# A nanobody against a helix and loop of a glycoside hydrolase

A glutamate stands out from an otherwise largely hydrophobic helical face of the target, a glycoside hydrolase family protein from Enterobacteriaceae. The starting nanobody lies across this face and reaches a neighbouring loop.

Target sequence: MDIKTRLIDYEGSRAYQTRMGYFRNNKYYPYKDSEGLLTVGFGHKVLQGENFNNGITEIDAIRLLEKDIAIAENQLTKL

Starting nanobody: EVQLQASGGGLVQPGGSLRLSCAASGIHSIILSMSWYRQAPGKQREVVATITFLGRTNYQDSVEGRFTISRDMAKNTVYLQMNSLKPEDTAVYFCNARILRGGTRNYWGQGTQVTVSS

Predicted structure:
Amino acid sequence: MDIKTRLIDYEGSRAYQTRMGYFRNNKYYPYKDSEGLLTVGFGHKVLQGENFNNGITEIDAIRLLEKDIAIAENQLTKL
Amino acid sequence: EVQLQASGGGLVQPGGSLRLSCAASGIHSIILSMSWYRQAPGKQREVVATITFLGRTNYQDSVEGRFTISRDMAKNTVYLQMNSLKPEDTAVYFCNARILRGGTRNYWGQGTQVTVSS
């Protein structure tokens, strides 16, 4: 599955985040999502001890997404 | 708004088959997994089958070999093919979606009744 293809319909897409000012200067910046959770990139919840205030590149945002997917896959395998 | 619509339940005889469907709408986030749960009268809701973003499937031991979870990614729809049904499979079946939106969030559909009796 091509992760980039799946992101076209994602609310946090580059187009949406550009309109909202969350993507600028080729970087994704933290924002509060519609539920008030501090979020960066493609749905990643900003955890205690993480600092993304200077923005992250798209490559780094995709790496965070891959990690979040891997965590979810591993949790399900243990069930 | 995220909505999950489950359907396909009914009354069948032991050994029969049913196919459940769960259509997801209002999804603008990554779907990490979709699952079927069931709840029999007086019992706790339990996971029956799950299919993940990468396509891995997991089944409760009691249904493995009899039930098959699958999905149609273009329609954001998940299916549960239930074969060789037994009276103990009688329950309300619920679909669940885990989506990535500021971490993992769970959304639930309304249940659909499955009844297996002679």
């Amino acid at each position: 599955m091509d992760i980039k293809t799946r992101l076209i319909d994602y609310e946090g897409s580059r187009a949406y985040q550009t309109r909202m000012g969350y993507f600028r200067n080729n970087k994704y910046y933290p924002y509060k999502d519609s539920e008030g959770l501090l979020t960066v990139g493609f749905g990643h919840k900003v955890l205690q001890g993480e600092n993304f205030n200077n923005g992250i590149t798209e490559i780094d945002a995709i790496r965070l997404l891959e990690k979040d997917i891997a965590i979810a896959e591993n949790q399900l395998t243990k069930l | 708004e995220v909505q999950l619509q489950a359907s396909g339940g009914g009354l069948v005889q032991p050994g029969g088959s049913l196919r459940l469907s769960c259509a997801a709408s209002g999804i603008h986030s990554i779907i990490l997994s979709m699952s079927w749960y069931r709840q029999a009268p007086g019992k706790q809701r339990e996971v029956v089958a799950t299919i993940t973003f990468l396509g891995r499937t997991n089944y409760q031991d009691s249904v493995e070999g009899r039930f098959t979870i699958s999905r149609d990614m273009a329609k954001n729809t998940v299916y549960l093919q239930m074969n060789s049904l037994k009276p103990e499979d009688t329950a309300v079946y619920f679909c669940n979606a885990r989506i990535l939106r500021g971490g993992t969030r769970n959304y639930w559909g309304q249940g659909t009744q499955v009844t297996v009796s002679s």

Numbering runs sequentially along each chain, without an antibody scheme. All structures and binding effects here are computed, and none is an experimental measurement.

That glutamate, Glu73, starts out hydrogen-bonded to the binder's Thr52 and Leu54 in CDR2. Binder Leu32 and Thr50 cover the nearby Ile69, Ala72 and Leu76, while in CDR3, Gly102 and Gly103 pair backbone to backbone with the target's loop residue Gly43. Each mutant is built on the best design so far, the reference, and compared with it.

## 1. F53W and T104Q

With F53W in CDR2 and T104Q in CDR3, the nanobody is predicted to bind more tightly. Trp53 keeps the phenylalanine's packing on target Arg6 and Ile69 but gives up Ile3. Where Thr104 had no lasting contact, the longer glutamine rests on target Ala72 and hydrogen-bonds to Gln75, a plausible source of the gain. Both mutations are carried forward.

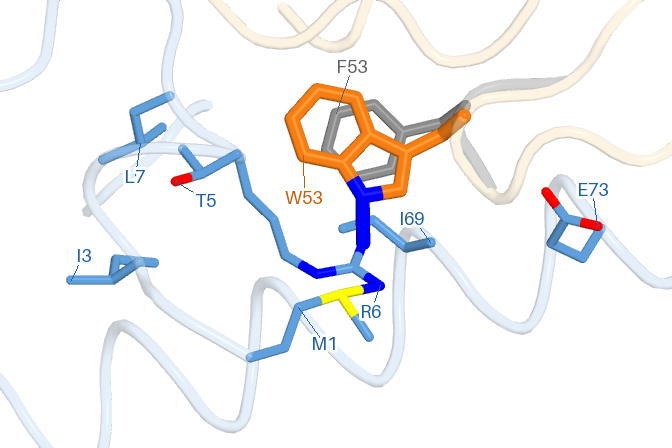
F53W beside target Arg6, Ile69 and Glu73, with the old side chain gray, the new one orange and target residues blue. Only one of the repeated predictions is pictured each time, with dashes for its possible hydrogen bonds; the discussion ignores those that don't recur across predictions.

## 2. Y59R and L100F

Combining Y59R in CDR2 with L100F in CDR3 is predicted to weaken binding greatly. The mutant cannot be placed reliably on the target. Tyr59 had no regular partner, whereas Leu100 fitted against target Gly43 and Asp68, so a rigid ring may be too bulky there. Neither mutation is kept.

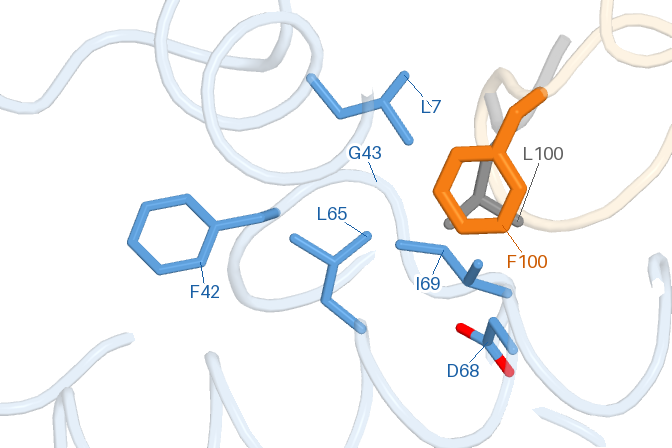
L100F among target Gly43, Leu65 and Asp68.

## 3. R101S and G102Y

The CDR3 pair R101S and G102Y ranks far worse. Again no dependable complex emerges. In the reference, Arg101 hydrogen-bonds to target Ser34 and Gly102 meets the backbone of Gly43. Glycine allows a close approach and backbone angles that tyrosine may not manage, though either mutation could be responsible. The reference stands.

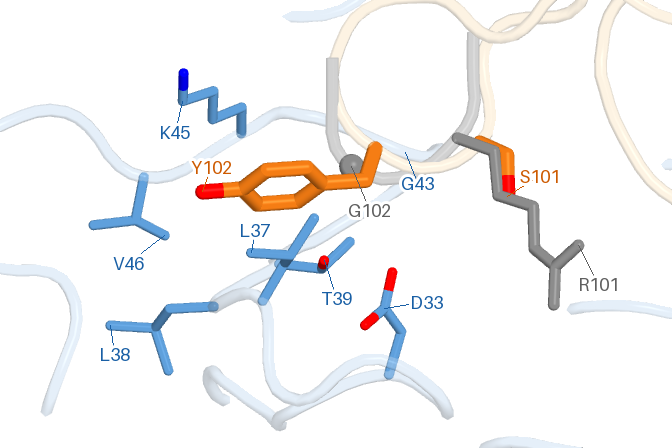
G102Y and R101S near target Asp33, Leu37 and Gly43.

## 4. W53Y and R101Y

W53Y with R101Y leaves predicted binding about the same. Tyr53 retains target Arg6 and Ile69, adds Met1 and hydrogen-bonds to Asp9. Tyr101 trades the arginine's bond to Ser34 for packing on target Tyr31 and Asp33, and CDR1 reshuffles its contacts. The exchanges seem to balance, and the reference is unchanged.

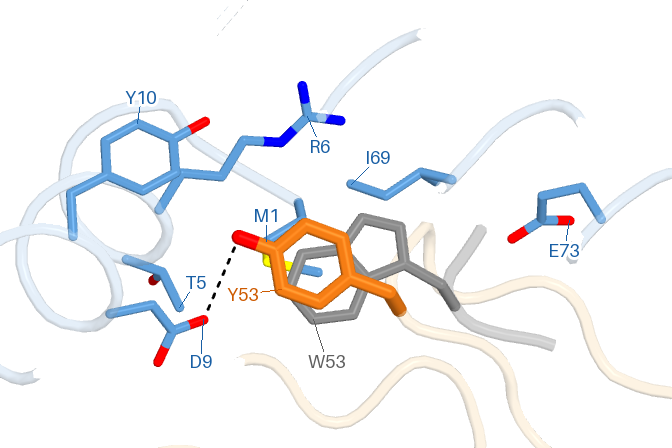
W53Y with target Met1, Arg6, Asp9 and Ile69.

## 5. S33G and R101S

S33G in CDR1 together with R101S is predicted to be advantageous. The binder's Ser33 had no stable contact, and the glycine only grazes target Leu76. Ser101 loses the bond to Ser34 and just brushes target Asp33 and Gly43. Meanwhile binder Arg56 and Asn58 settle onto Thr77, so the smaller residues may let the nanobody seat differently.

Both mutations join the reference. Since Ser101 is accommodated here, Tyr102 becomes the likelier culprit in mutant 3.

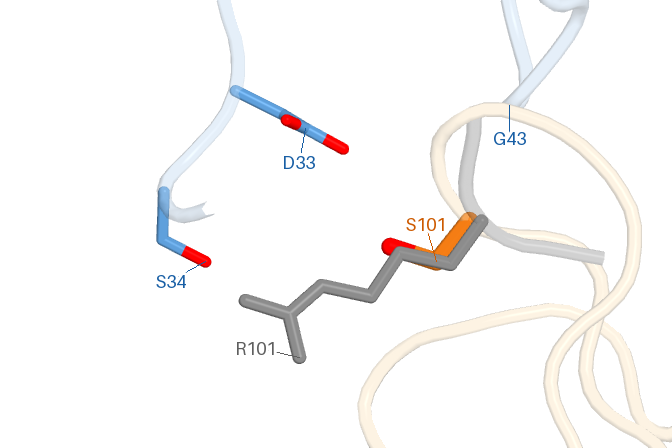
R101S next to target Asp33, Ser34 and Gly43.

## 6. R98K and L100P

A mutant carrying R98K and L100P, both in CDR3, is predicted to bind much more weakly. Lys98 stays on target Leu76 but lacks the arginine's hydrogen bond to Gln75. Pro100 remains on Gly43 and swaps Asp68 for Leu65. Binder Gly102 also loses its bond to Gly43, suggesting that proline's constrained backbone distorts the loop. The pair is dropped.

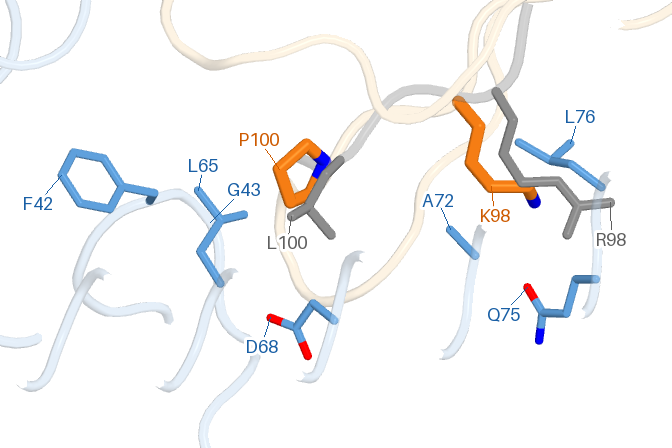
L100P and R98K with target Gly43, Leu65, Asp68, Gln75 and Leu76.

## 7. L54D and R98K

Pairing L54D with R98K is predicted to be severely damaging. This time Lys98 holds both target Gln75 and Leu76 and adds Ala72, which points suspicion at CDR2. Leu54 packed on target Glu73 and bonded to it through the backbone; Asp54 does neither, and Thr52 loses its bond too. Repulsion between neighbouring carboxylates is a reasonable explanation. Neither change survives.

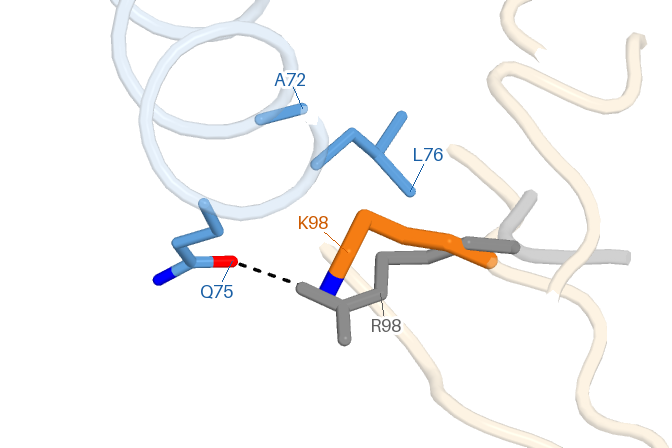
R98K against target Ala72, Gln75 and Leu76.

## 8. G102R and R105L

With G102R and R105L in CDR3, the design ranks far worse. Its position on the target is too uncertain to read new contacts. The mutations put a long side chain where Gly102 approached target Gly43, and remove the charge with which Arg105 formed salt bridges to target Asp33 and Glu35. Either could be costly, and the reference stays.

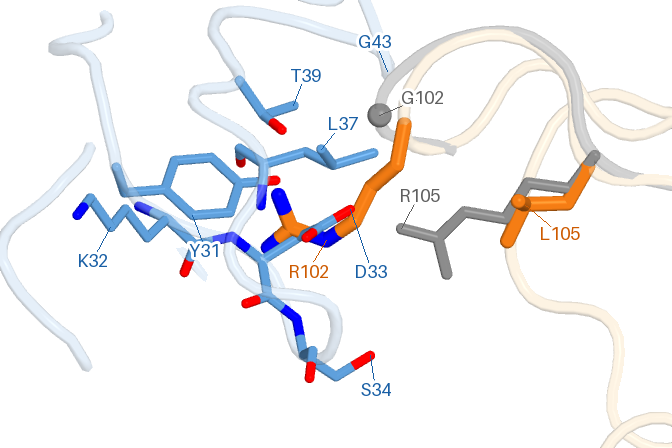
G102R and R105L laid onto the reference pose, near target Asp33, Leu37 and Gly43.

## 9. L54Q and G103Y

L54Q plus G103Y is predicted to bind far worse. No trustworthy binding mode is found. Both ends of the interface are altered at once: Leu54 lay on target Glu73, and Gly103 bonded to the backbone of Gly43. A tyrosine might obstruct that pairing, but its effect cannot be separated from the glutamine's. Both are discarded.

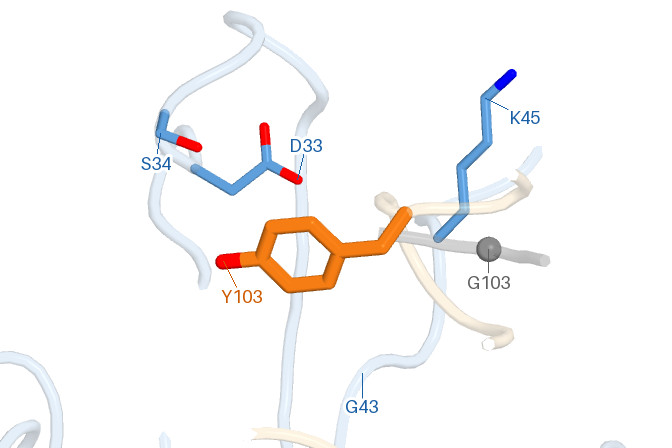
G103Y laid onto the reference pose, near target Asp33, Gly43 and Lys45.

## 10. I31S and G33Y

The CDR1 mutations I31S and G33Y are predicted to weaken binding sharply. Binder residue 31 has no persistent contact before or after. Tyr33 packs on target Leu76, which the glycine only skimmed, but binder Thr52 loses both Leu76 and its bond to Glu73, and the Trp53 backbone releases Glu73 too. The ring appears to displace CDR2, and the mutant is set aside.

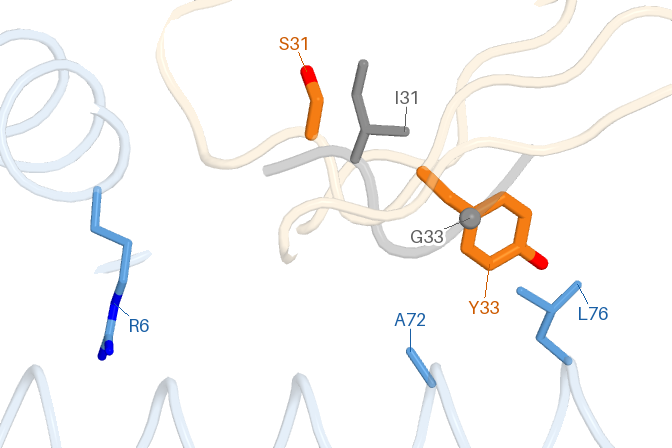
G33Y and I31S with target Arg6, Ala72 and Leu76.

## 11. Y59T and L100K

Introducing Y59T and L100K gives a design that ranks much worse. Binder residue 59 stays off the target. Lys100 preserves the leucine's packing and adds a salt bridge to target Asp68 and a hydrogen bond to the Gly43 backbone. However, binder Gly102 and Gly103 both let go of Gly43, and Arg105 loses target Asp33. The lysine seems to gain its partners at the loop's expense, and the reference holds.

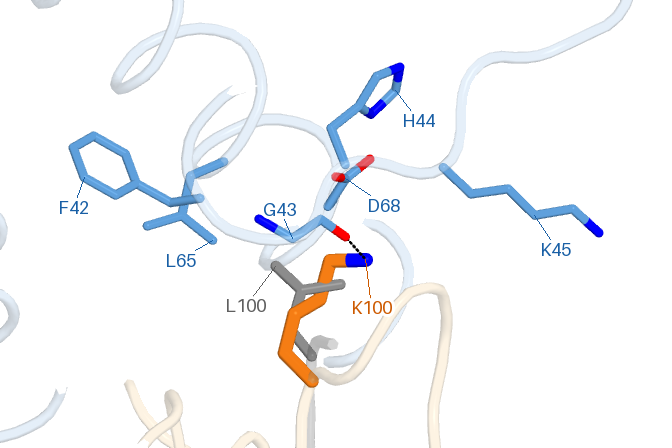
L100K beside target Gly43, His44 and Asp68.

## 12. T52I and R56V

T52I and R56V in CDR2 are together predicted to be highly damaging. Ile52 packs on target Glu73, Leu76 and Thr77, but has no hydroxyl to bond with the glutamate, and the backbone bonds from binder residues 53 and 54 vanish too. Val56 falls short of Thr77, where the arginine lay. Stripping polar partners from a carboxylate probably outweighs the added packing. Neither is retained.

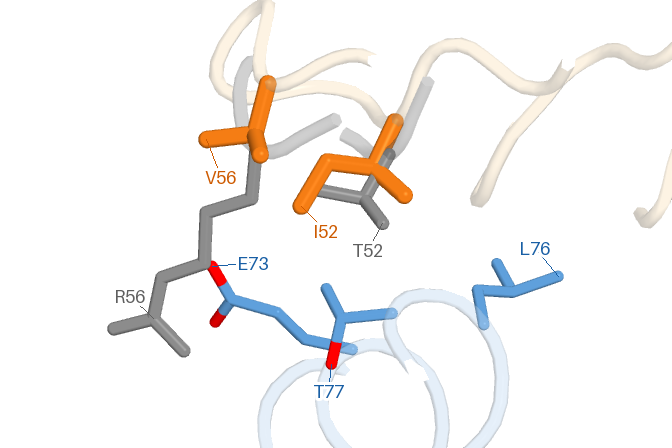
T52I and R56V facing target Glu73, Leu76 and Thr77.

## 13. I31L and W53G

Making I31L and W53G is predicted to strengthen binding. Gly53 gives up the tryptophan's packing on target Ile3, Arg6 and Ile69 while keeping its backbone bond to Glu73. Leu31 gains a backbone hydrogen bond to Arg6, where the isoleucine had no contact. Binder Ile30 also reaches Arg6, and Asn58 bonds to the backbone of target Leu79. Removing the ring may give CDR1 room, although the mutations are not tested apart. This becomes the reference.

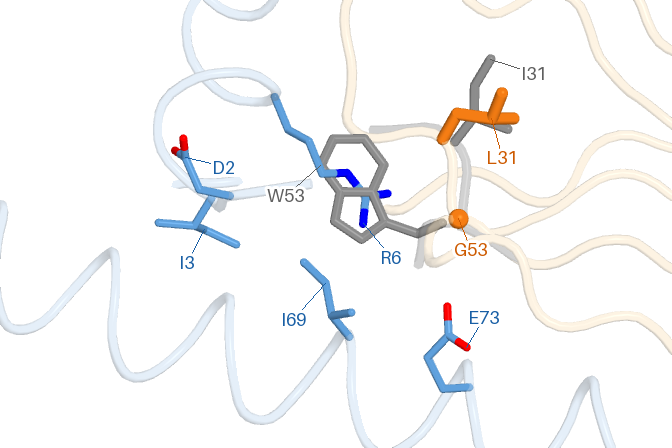
W53G and I31L around target Arg6, Ile69 and Glu73.

## 14. S35T and G103M

The mutant with S35T in CDR1 and G103M is predicted to bind far more weakly. Binder residue 35 merely shifts a glancing contact from target Leu79 to Leu76, and Asn58 loses its bond to Leu79. Met103 packs on target Leu37 but abandons the glycine's backbone bond to Gly43, probably a poor trade. The reference is kept.

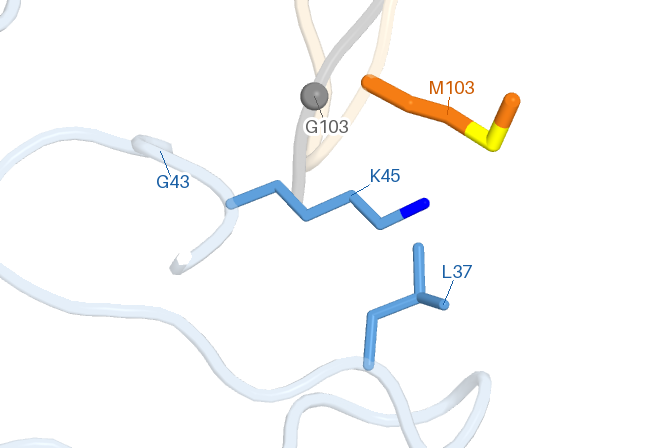
G103M near target Leu37, Gly43 and Lys45.

## 15. G102A and R105L

G102A combined with R105L ranks worse. Ala102 touches target Asp33 and Leu37 instead of bonding to Gly43, so even a methyl group may disturb the pairing. Leu105 replaces neither the arginine's salt bridge to target Asp33 nor its packing on Glu35. The penalty is milder than in mutant 8, consistent with alanine intruding less than arginine, though the references differ. Both mutations are dropped.

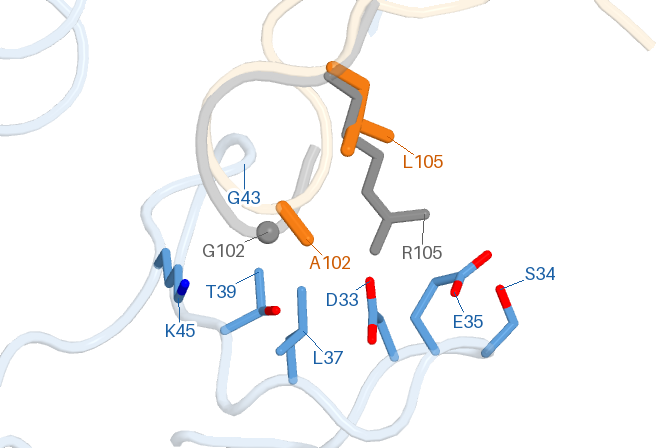
G102A and R105L with target Asp33, Glu35, Leu37 and Gly43.

## 16. T52D and L54V

With T52D and L54V, the nanobody is predicted to bind much worse. Asp52 loses the threonine's hold on target Glu73 and hardly reaches Leu76, while Val54 leaves Glu73 for Asp2. Binder Gly53, Leu32 and Thr50 lose helix contacts as well. As in mutant 7, an acid beside Glu73 may drive CDR2 away. The reference remains.

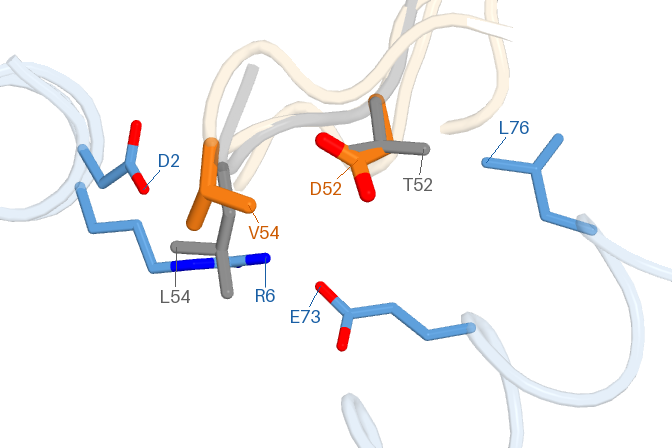
L54V and T52D, with the old binder laid onto the new pose, near target Asp2, Glu73 and Leu76.

## 17. N58Q and Q104W

N58Q in CDR2 and Q104W are predicted to weaken binding substantially. The complex is too uncertain to interpret. In the reference, Asn58 lies on target Thr77 and bonds to the Leu79 backbone, and Gln104 lies on Ala72 and bonds to Gln75. Both amides may depend on their present reach, which a longer chain or a bulky ring would upset. Neither mutation is adopted.

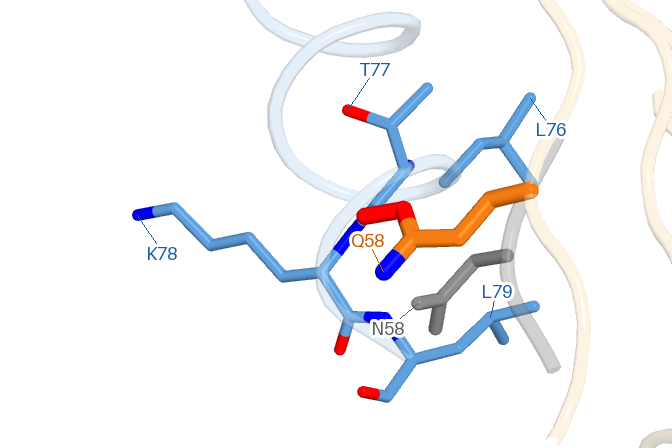
N58Q beside target Thr77, Lys78 and Leu79.

## 18. R56H and G103L

R56H alongside G103L ranks far worse. His56 hydrogen-bonds to target Glu73, but the shorter, mostly neutral side chain loses the arginine's salt bridge to it and the packing on Thr77. Leu103, like methionine earlier, exchanges the Gly43 bond for contact with target Leu37. Both losses plausibly contribute, and the reference stands.

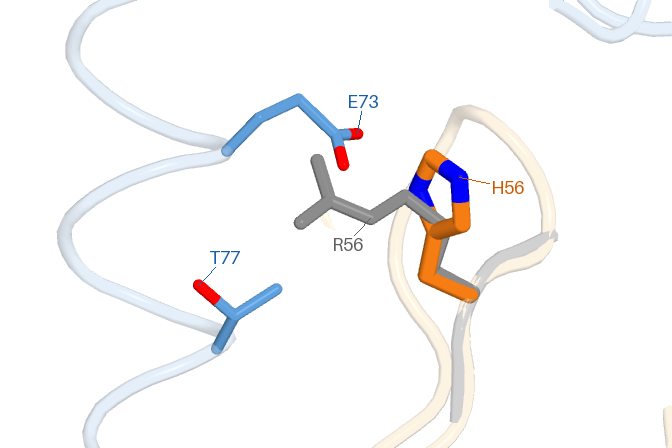
R56H, with the old binder laid onto the new pose, beside target Glu73 and Thr77.

## What the target wants

The best design is mutant 13, which differs from the start by I31L, S33G, F53G, R101S and T104Q. It is predicted to bind much more tightly than the starting nanobody, with moderate confidence in the modelled interface.

Final nanobody: EVQLQASGGGLVQPGGSLRLSCAASGIHSILLGMSWYRQAPGKQREVVATITGLGRTNYQDSVEGRFTISRDMAKNTVYLQMNSLKPEDTAVYFCNARILSGGQRNYWGQGTQVTVSS

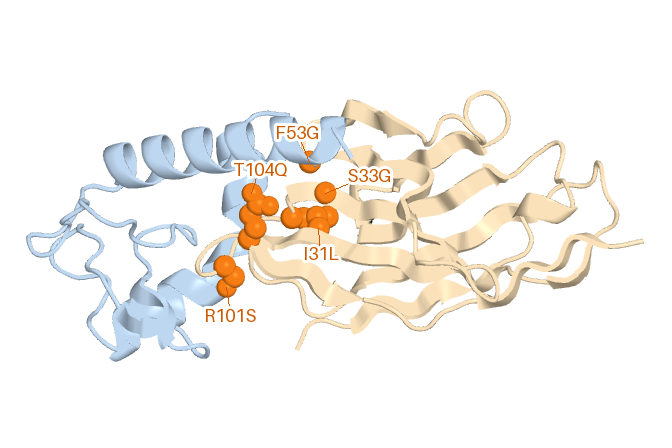
The final complex, target pale blue and binder pale orange, with side chains that differ from the start as orange spheres.

Because mutations come in pairs, individual preferences are inferences. The predictions favor surrounding target Glu73 with polar partners: the binder's Thr52 hydroxyl, the backbone of Gly53 and Leu54, and a positive Arg56. Along the same helix, they favor modest hydrophobic cover from binder Leu32, Thr50 and Leu54, Arg98 lying on Leu76, and amides at 58 and 104 reaching Leu79 and Gln75. Small residues suit binder positions 33, 53 and 101, with Ile30 and Leu31 meeting target Arg6.

At the target's loop, they favor binder glycines at 102 and 103 against Gly43, leucine at 100, and arginine at 105 facing the acidic Asp33 and Glu35. They disfavor acids near Glu73, a ring at binder position 33, side chains on those CDR3 glycines, and new contacts made at the expense of existing backbone hydrogen bonds.